The target is an FeS cluster biogenesis domain-containing protein.

Target sequence: MLTLTPSASTVVKEIVDRSGAPAGAGLRIDTEDAAGTEFGVAIAPAPEERDSVVEQEGARVYLAENAAKALDDKTLDAHVAEDGRVAFDILPQRV

Starting nanobody, numbered sequentially along the chain: EVQLVESGGGLVQPGGSLTLSCAASGFTSNIIYMAWYRQAPGKKRELVAGINIFGIIKYMDSVKGRFTISRDNAKNSVYLQMNSLRAEDTAVYYCATDLLPRLPPYSVWGQGTLVTVSS

Modelled complex:
């Protein structure tokens, strides 16, 4: 199952909070291809019926079925780069 | 789609001031970083100042103490207050945002506003 680093949890929570979405909203991740190499991201007010739910440290991530499979052995990391940009990485678990 | 509109450029004498504005419109809930870049003729585009979703601000060294970036989240706008302007600040200034409609995030750019510092 996808995991989030503490910093990724903070970023996801902030994105959802700033959107003004209702309580229970999360960052929904899906994939545009069968290989799962590109991921769509949107703020969703609730998980869809077949979504997997990841909740960590106040962050909510909803995974469409194909995205859940593609990210099953992955960790989402995020950090603030030297220029202030928020960078995201999808890493193998236990690298 | 997010669109960015810059304003506030113009001609100013050395030592003068300008305020640049950038308004974002469209689906803006995915903005995670807003910044000003500039490009002088024959030079590469360079970061001037940026502000991220957490309010963390970065400036290039040559503008520290002279320029101030700020944002108004209610208006989805970012501003650059430019004081003590110098001839070397002459450039086209671009507003840019990073968006999260997919991973990895991508950037949207404005059309640019010209700042000329000349006697």
């Amino acid at each position: 199952m996808l995991t989030l680093t503490p910093s990724a949890s903070t970023v996801v929570k902030e994105i959802v909070d700033r959107s003004g979405a209702p309580a229970g909203a999360g960052l929904r991740i899906d994939t545009e291809d069968a290989a799962g190499t590109e991921f769509g991201v949107a703020i969703a007010p609730a998980p869809e019926e077949r979504d997997s739910v990841v909740e960590q440290e106040g962050a909510r991530v909803y995974l469409a079925e194909n995205a859940a499979k593609a990210l099953d052995d992955k960790t989402l990391d995020a950090h603030v780069a030297e220029d202030g940009r928020v960078a995201f990485d999808i890493l193998p678990q236990r690298v | 789609e997010v669109q960015l509109v810059e304003s506030g450029g113009g001609l100013v004498q050395p030592g003068g001031s300008l305020t640049l504005s950038c308004a974002a419109s469209g689906f803006t809930s995915n903005i995670i970083y807003m910044a000003w870049y500039r490009q002088a003729p024959g030079k590469k585009r360079e970061l001037v100042a940026g502000i991220n979703i957490f309010g963390i601000i970065k400036y290039m060294d040559s503008v520290k103490g002279r320029f101030t970036i700020s944002r108004d989240n209610a208006k989805n706008s970012v501003y650059l207050q430019m004081n003590s302007l110098r001839a070397e600040d002459t450039a086209v200034y671009y507003c840019a945002t990073d968006l999260l409609p997919r991973l990895p995030p991508y950037s949207v750019w404005g059309q640019g506003t010209l700042v000329t510092v000349s006697s």

All structures and shifts in binding described here come from computation, not measurement.

The first variant, P105N, replaces a CDR3 proline that rests against the target's Phe88. For binding to the target, the change is predicted to be harmful. The model cannot place this variant reliably, so there are no new contacts to read. Losing proline's rigidity or its nonpolar surface may be responsible. The starting design remains the incumbent.

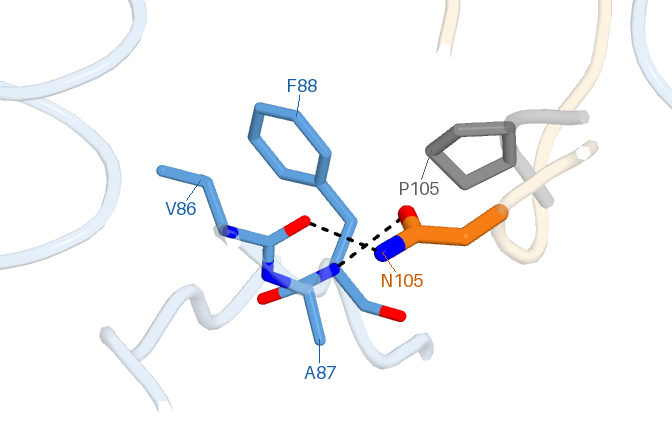
P105N near target Val86, Ala87 and Phe88, with the old side chain gray, the new one orange and the target's residues blue. Only one of the repeated predictions is pictured each time, with dashes for its possible hydrogen bonds; the text counts only contacts that most of the models share.

D98W puts tryptophan in place of a CDR3 aspartate that forms a salt bridge with target Arg85. What it produces is weaker predicted binding, and the incumbent stays. The bound arrangement is again uncertain, though removing the arginine's charge partner is a plausible cause.

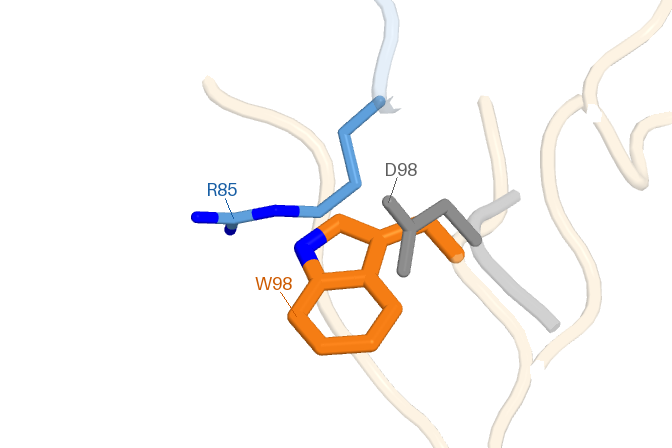
D98W beside the target's Arg85.

F54L shrinks a CDR2 residue whose ring touches Thr10, Val11 and Glu14 on a target helix and Val80 on a target strand. In summary, it is a large predicted improvement, and this variant becomes the incumbent. Leu54 keeps only the Val11 and Glu14 contacts, while binder Asn52 gains one with target Val86. The smaller side chain may let the loop settle more comfortably, which would make fit more important here than reach.

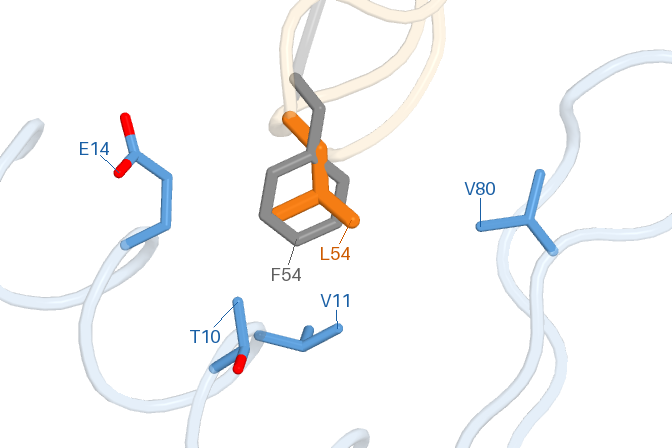
F54L among target Thr10, Val11, Glu14 and Val80.

D98W returns, now alongside Leu54, again replacing the aspartate paired with target Arg85. Its computed effect on binding is harmful, so Asp98 stays. The tryptophan lies against Arg85 and binder Leu100 reaches target Ile15, but the salt bridge is gone, as is binder Ser107's hydrogen bond to Arg85. Added packing apparently cannot repay the loss of those polar partners.

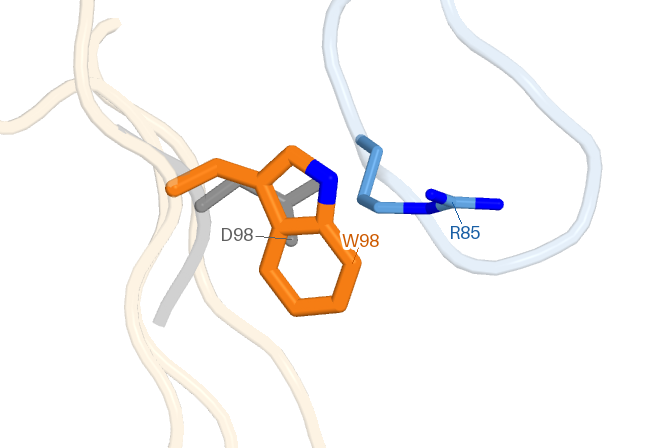
D98W in the Leu54 design, with target Arg85.

G55D adds an acidic side chain at a CDR2 position that has no consistent contact with the target. The result is tighter predicted binding, and the change joins F54L in the incumbent. Asp55 forms a salt bridge with Arg18 on the target helix. That pairing probably explains the gain, and it may also offset the positive charge of binder Arg71, which sits close to Arg18.

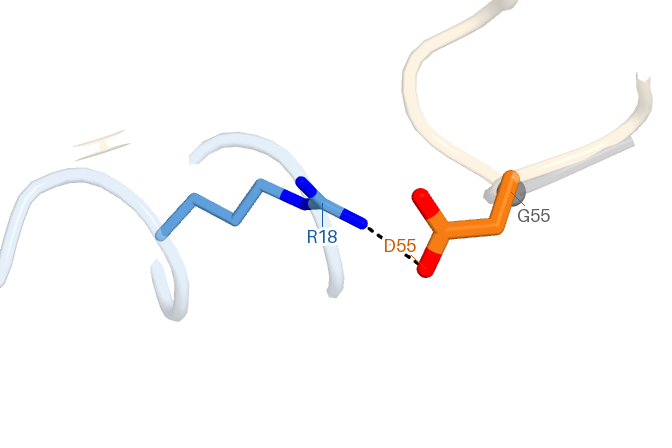
G55D next to the target's Arg18.

I53R alters a CDR2 isoleucine that nestles against target Glu14, Ile15 and Arg18 and hydrogen-bonds to Arg18 through its backbone. The predicted verdict is a large setback, and the change is dropped. Arg53 still touches Ile15 and Arg18 but loses the Glu14 contact and the hydrogen bond. A long, positive side chain likely sits poorly beside nonpolar Ile15 and another arginine.

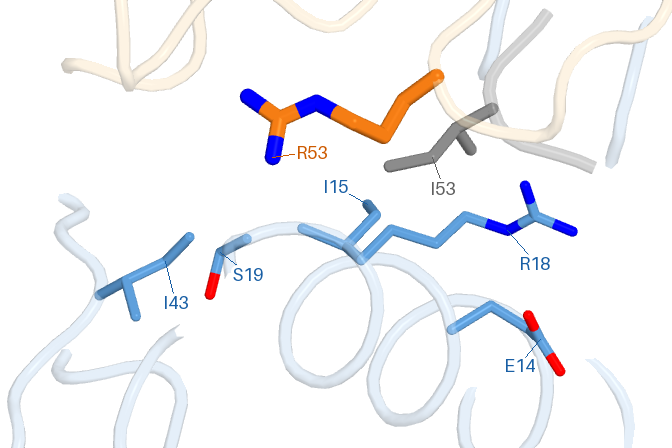
I53R with target Glu14, Ile15, Arg18, Ser19 and Ile43.

I53L exchanges the same helix-facing isoleucine for its isomer. For binding, this is modelled as harmful, so Ile53 remains. Leucine preserves the position's own contacts, yet binder Asp55 loses its salt bridge to target Arg18, and binder Arg102 parts from target Glu38. Moving the side chain's branch point may shift the binder enough to disturb contacts elsewhere.

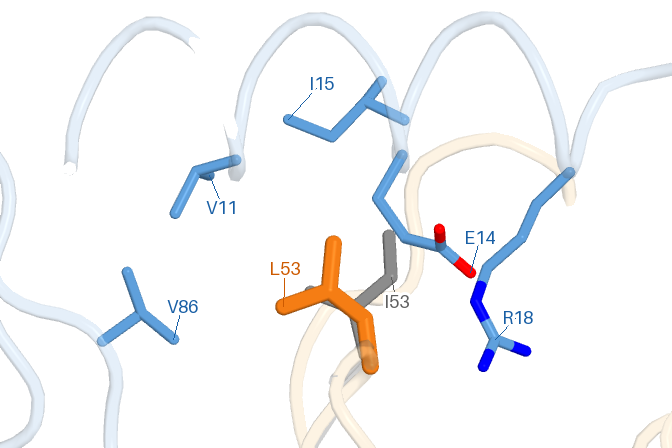
I53L amid target Val11, Glu14, Ile15, Arg18 and Val86.

N52T replaces a CDR2 asparagine that hydrogen-bonds to the backbone of target Gly84 and touches target Val86. What follows is much weaker predicted binding, and the incumbent holds. Thr52 meets target Val80 and Val86 but lacks the Gly84 bond. Binder Tyr33 loses its hydrogen bond to target Asp83, and binder Leu47 and Arg102 lose contact with target Asp83 and Glu38, respectively. New links from binder Ile32 to target Phe88 and from binder Lys58 to the target's Glu82 backbone do not compensate. Asparagine probably helps align the binder with this turn of the target.

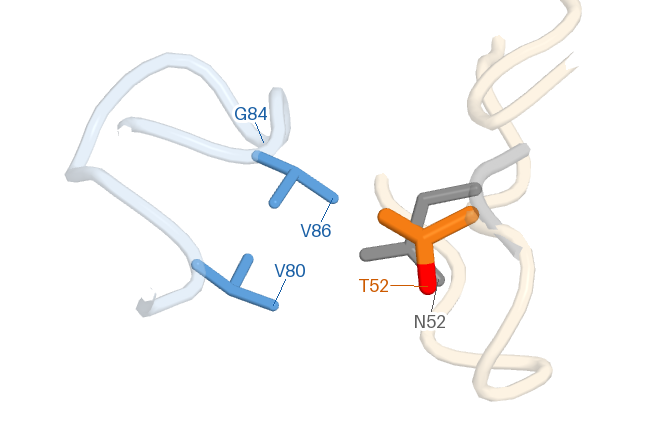
N52T alongside target Val80, Gly84 and Val86.

L103Q changes a CDR3 leucine that lies against target Val41 and Phe88 and shares a backbone hydrogen bond with target Phe39. In sum, the prediction is a major setback, and Leu103 is kept. Glutamine only grazes Phe39 and Phe88, and the backbone bond disappears, along with the one between binder Pro101 and target Val41. Binder Leu100 trades target Phe88 for Ile15 and Leu27, Pro101 meets Phe88, and binder Arg102 leaves target Glu38. The leucine seems to be a hydrophobic anchor that holds the loop in position for backbone pairing.

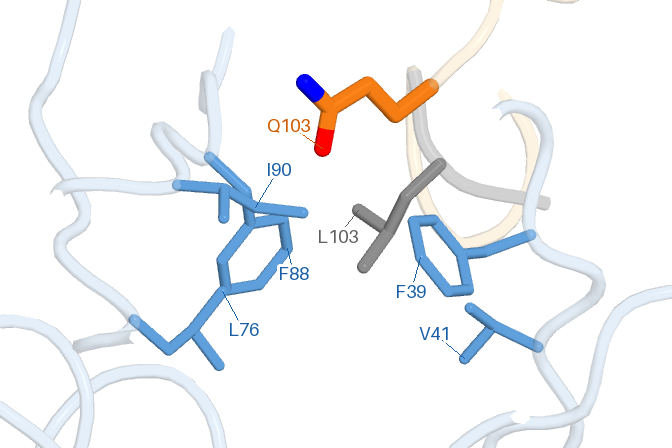
L103Q with target Phe39, Val41, Leu76, Phe88 and Ile90.

N30I replaces a CDR1 asparagine that only brushes target Val41, Ala42 and Ile43. For binding to the target, it is predicted to be beneficial, and the incumbent now carries N30I+F54L+G55D. Ile30 settles against target Ile15 and Ile43, and binder Lys58 gains contact with target Gly84. A nonpolar side chain likely covers these isoleucines better than an amide, which is costly to strip of water.

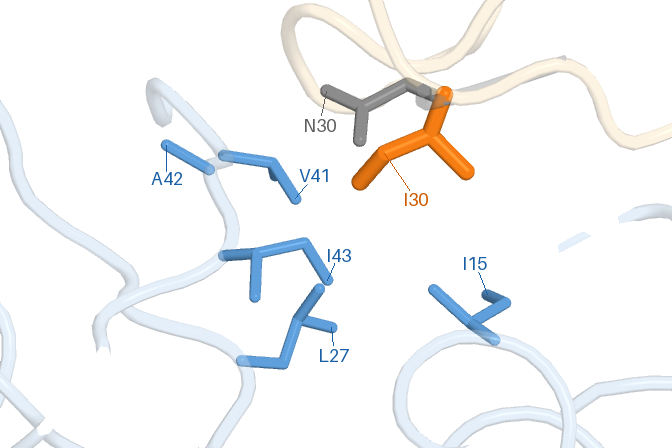
N30I near target Ile15, Leu27, Val41, Ala42 and Ile43.

L100M swaps a CDR3 leucine touching target Val41 and Phe88 for the more flexible methionine. It leaves predicted binding about the same and is not carried forward. Met100 keeps Phe88 and exchanges Val41 for target Ile15 and Leu27, apparently an even trade within a hydrophobic patch.

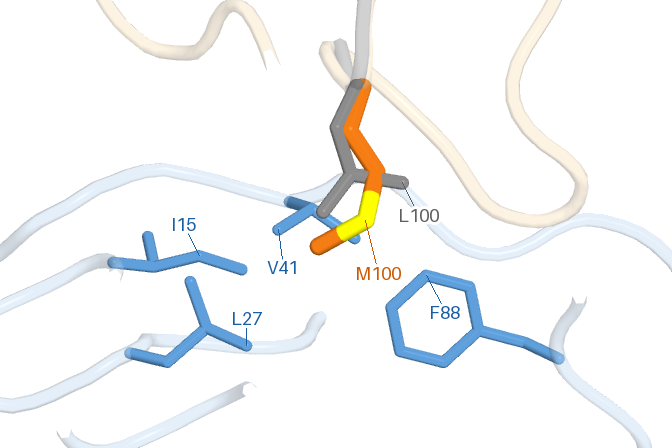
L100M among target Ile15, Leu27, Val41 and Phe88.

Y33D replaces a CDR1 tyrosine that lies along target Asp83, Gly84 and Arg85 and hydrogen-bonds to the Asp83 backbone. The computed verdict is a large setback, so the incumbent stands. Of those contacts, Asp33 retains only Arg85, although it bonds to the backbone of target Val86, a residue that binder Ile32 now also touches. Losing the ring, bringing a negative charge near Asp83, or both could explain the decline.

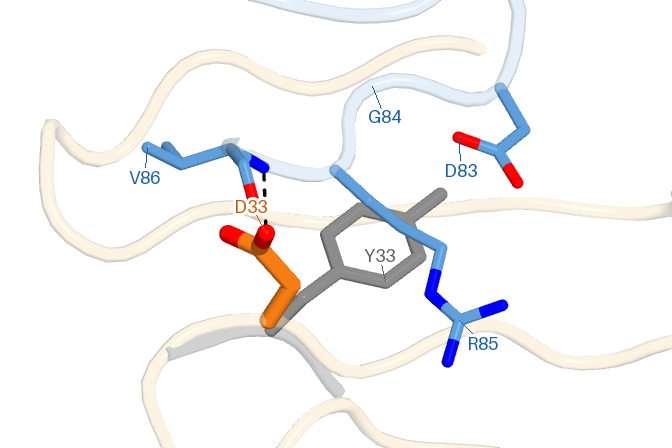
Y33D beside target Asp83, Gly84, Arg85 and Val86.

Y33H puts a smaller ring where that tyrosine spans target Asp83 to Arg85. For binding, the change is expected to be largely inconsequential, and Tyr33 stays. His33 touches only Arg85, and binder Ile32 loses contact with target Ile15. The Asp83 hydrogen bond therefore looks dispensable, which suggests that aspartate's trouble lies in its charge or its lack of a ring.

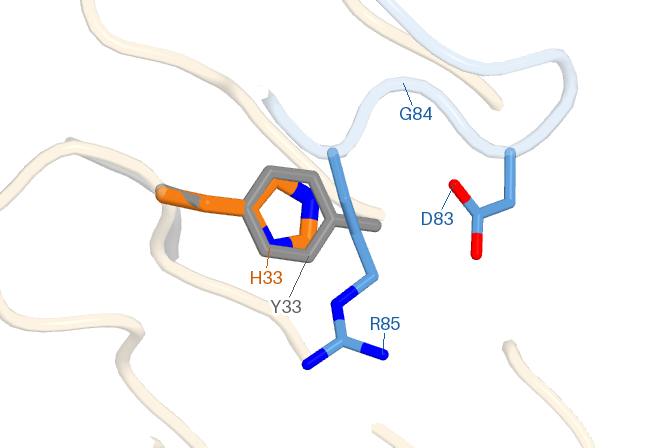
Y33H with target Asp83, Gly84 and Arg85.

I53V trims the CDR2 isoleucine that touches target Glu14, Ile15 and Arg18. What it produces in the model is essentially unaltered binding, and the incumbent is retained. Val53 keeps just the Ile15 contact and the backbone bond to Arg18. Valine, like isoleucine, branches at the beta carbon, which may explain why it is tolerated where leucine is not.

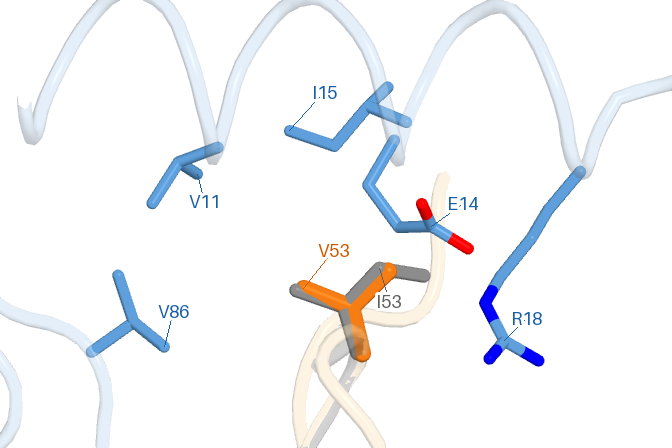
I53V near target Val11, Glu14, Ile15, Arg18 and Val86.

I53N substitutes a polar residue of similar size for that same isoleucine against the target helix. In short, it is a severe predicted setback, and Ile53 stays. The backbone bond to target Arg18 survives, but the side-chain packing vanishes, and binder Lys58 loses contact with target Gly84. Taken together, the variants here suggest that position 53 needs both nonpolar character and a beta-branched shape.

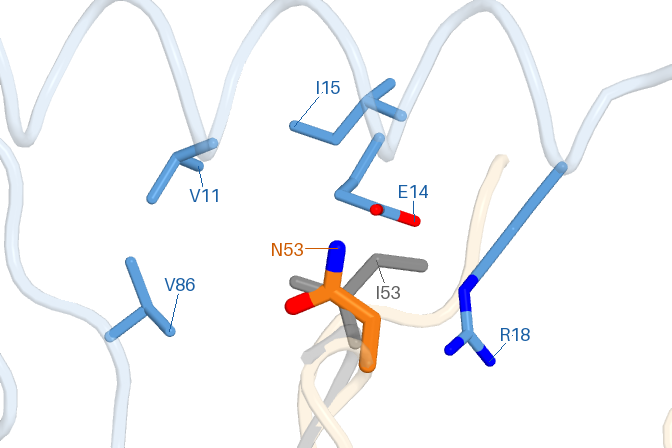
I53N among target Val11, Glu14, Ile15, Arg18 and Val86.

P101G removes the ring of a CDR3 proline whose backbone hydrogen-bonds to that of target Val41. Its predicted effect on binding is negligible, and the change is not adopted. Gly101 makes the same bond, so this position appears to contribute mainly through its main chain.

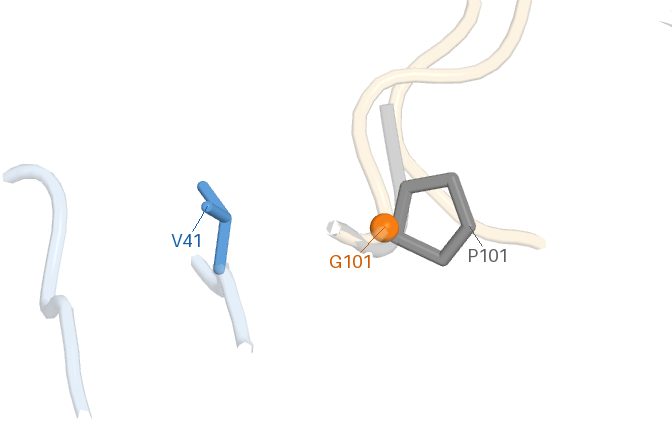
P101G next to the target's Val41.

The best design in the series is N30I+F54L+G55D. It is predicted to bind far better than the starting nanobody, and its interface is modelled with confidence.

Final sequence: EVQLVESGGGLVQPGGSLTLSCAASGFTSIIIYMAWYRQAPGKKRELVAGINILDIIKYMDSVKGRFTISRDNAKNSVYLQMNSLRAEDTAVYYCATDLLPRLPPYSVWGQGTLVTVSS

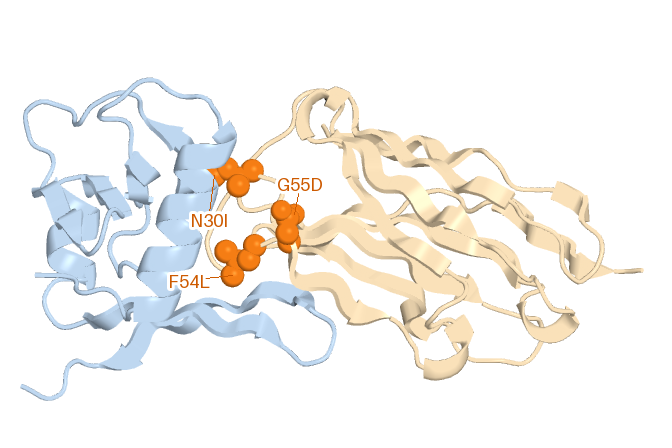
The whole final complex, with the target pale blue, the binder pale orange and the side chains of N30I+F54L+G55D as orange spheres.

Against this target, the predictions favor closely fitted nonpolar side chains bordered by specific polar partners. Along the target helix, they prefer isoleucine at binder position 30, isoleucine or valine at 53, and leucine over phenylalanine at 54. At the patch around target Val41 and Phe88, they favor leucine at binder position 103, proline at 105 and either leucine or methionine at 100, with the backbone bonds from 101 and 103 intact. The target's Arg18 and Arg85 are well served by binder Asp55 and Asp98, respectively, and the turn around target Gly84 by binder Asn52 and a tyrosine or histidine ring at 33.

The same predictions argue against arginine, asparagine or leucine at binder position 53, threonine at 52, aspartate at 33, tryptophan at 98, and polar amides at 103 or 105. New contacts alone do not secure a predicted gain, especially when they come at the price of a salt bridge or a hydrophobic anchor.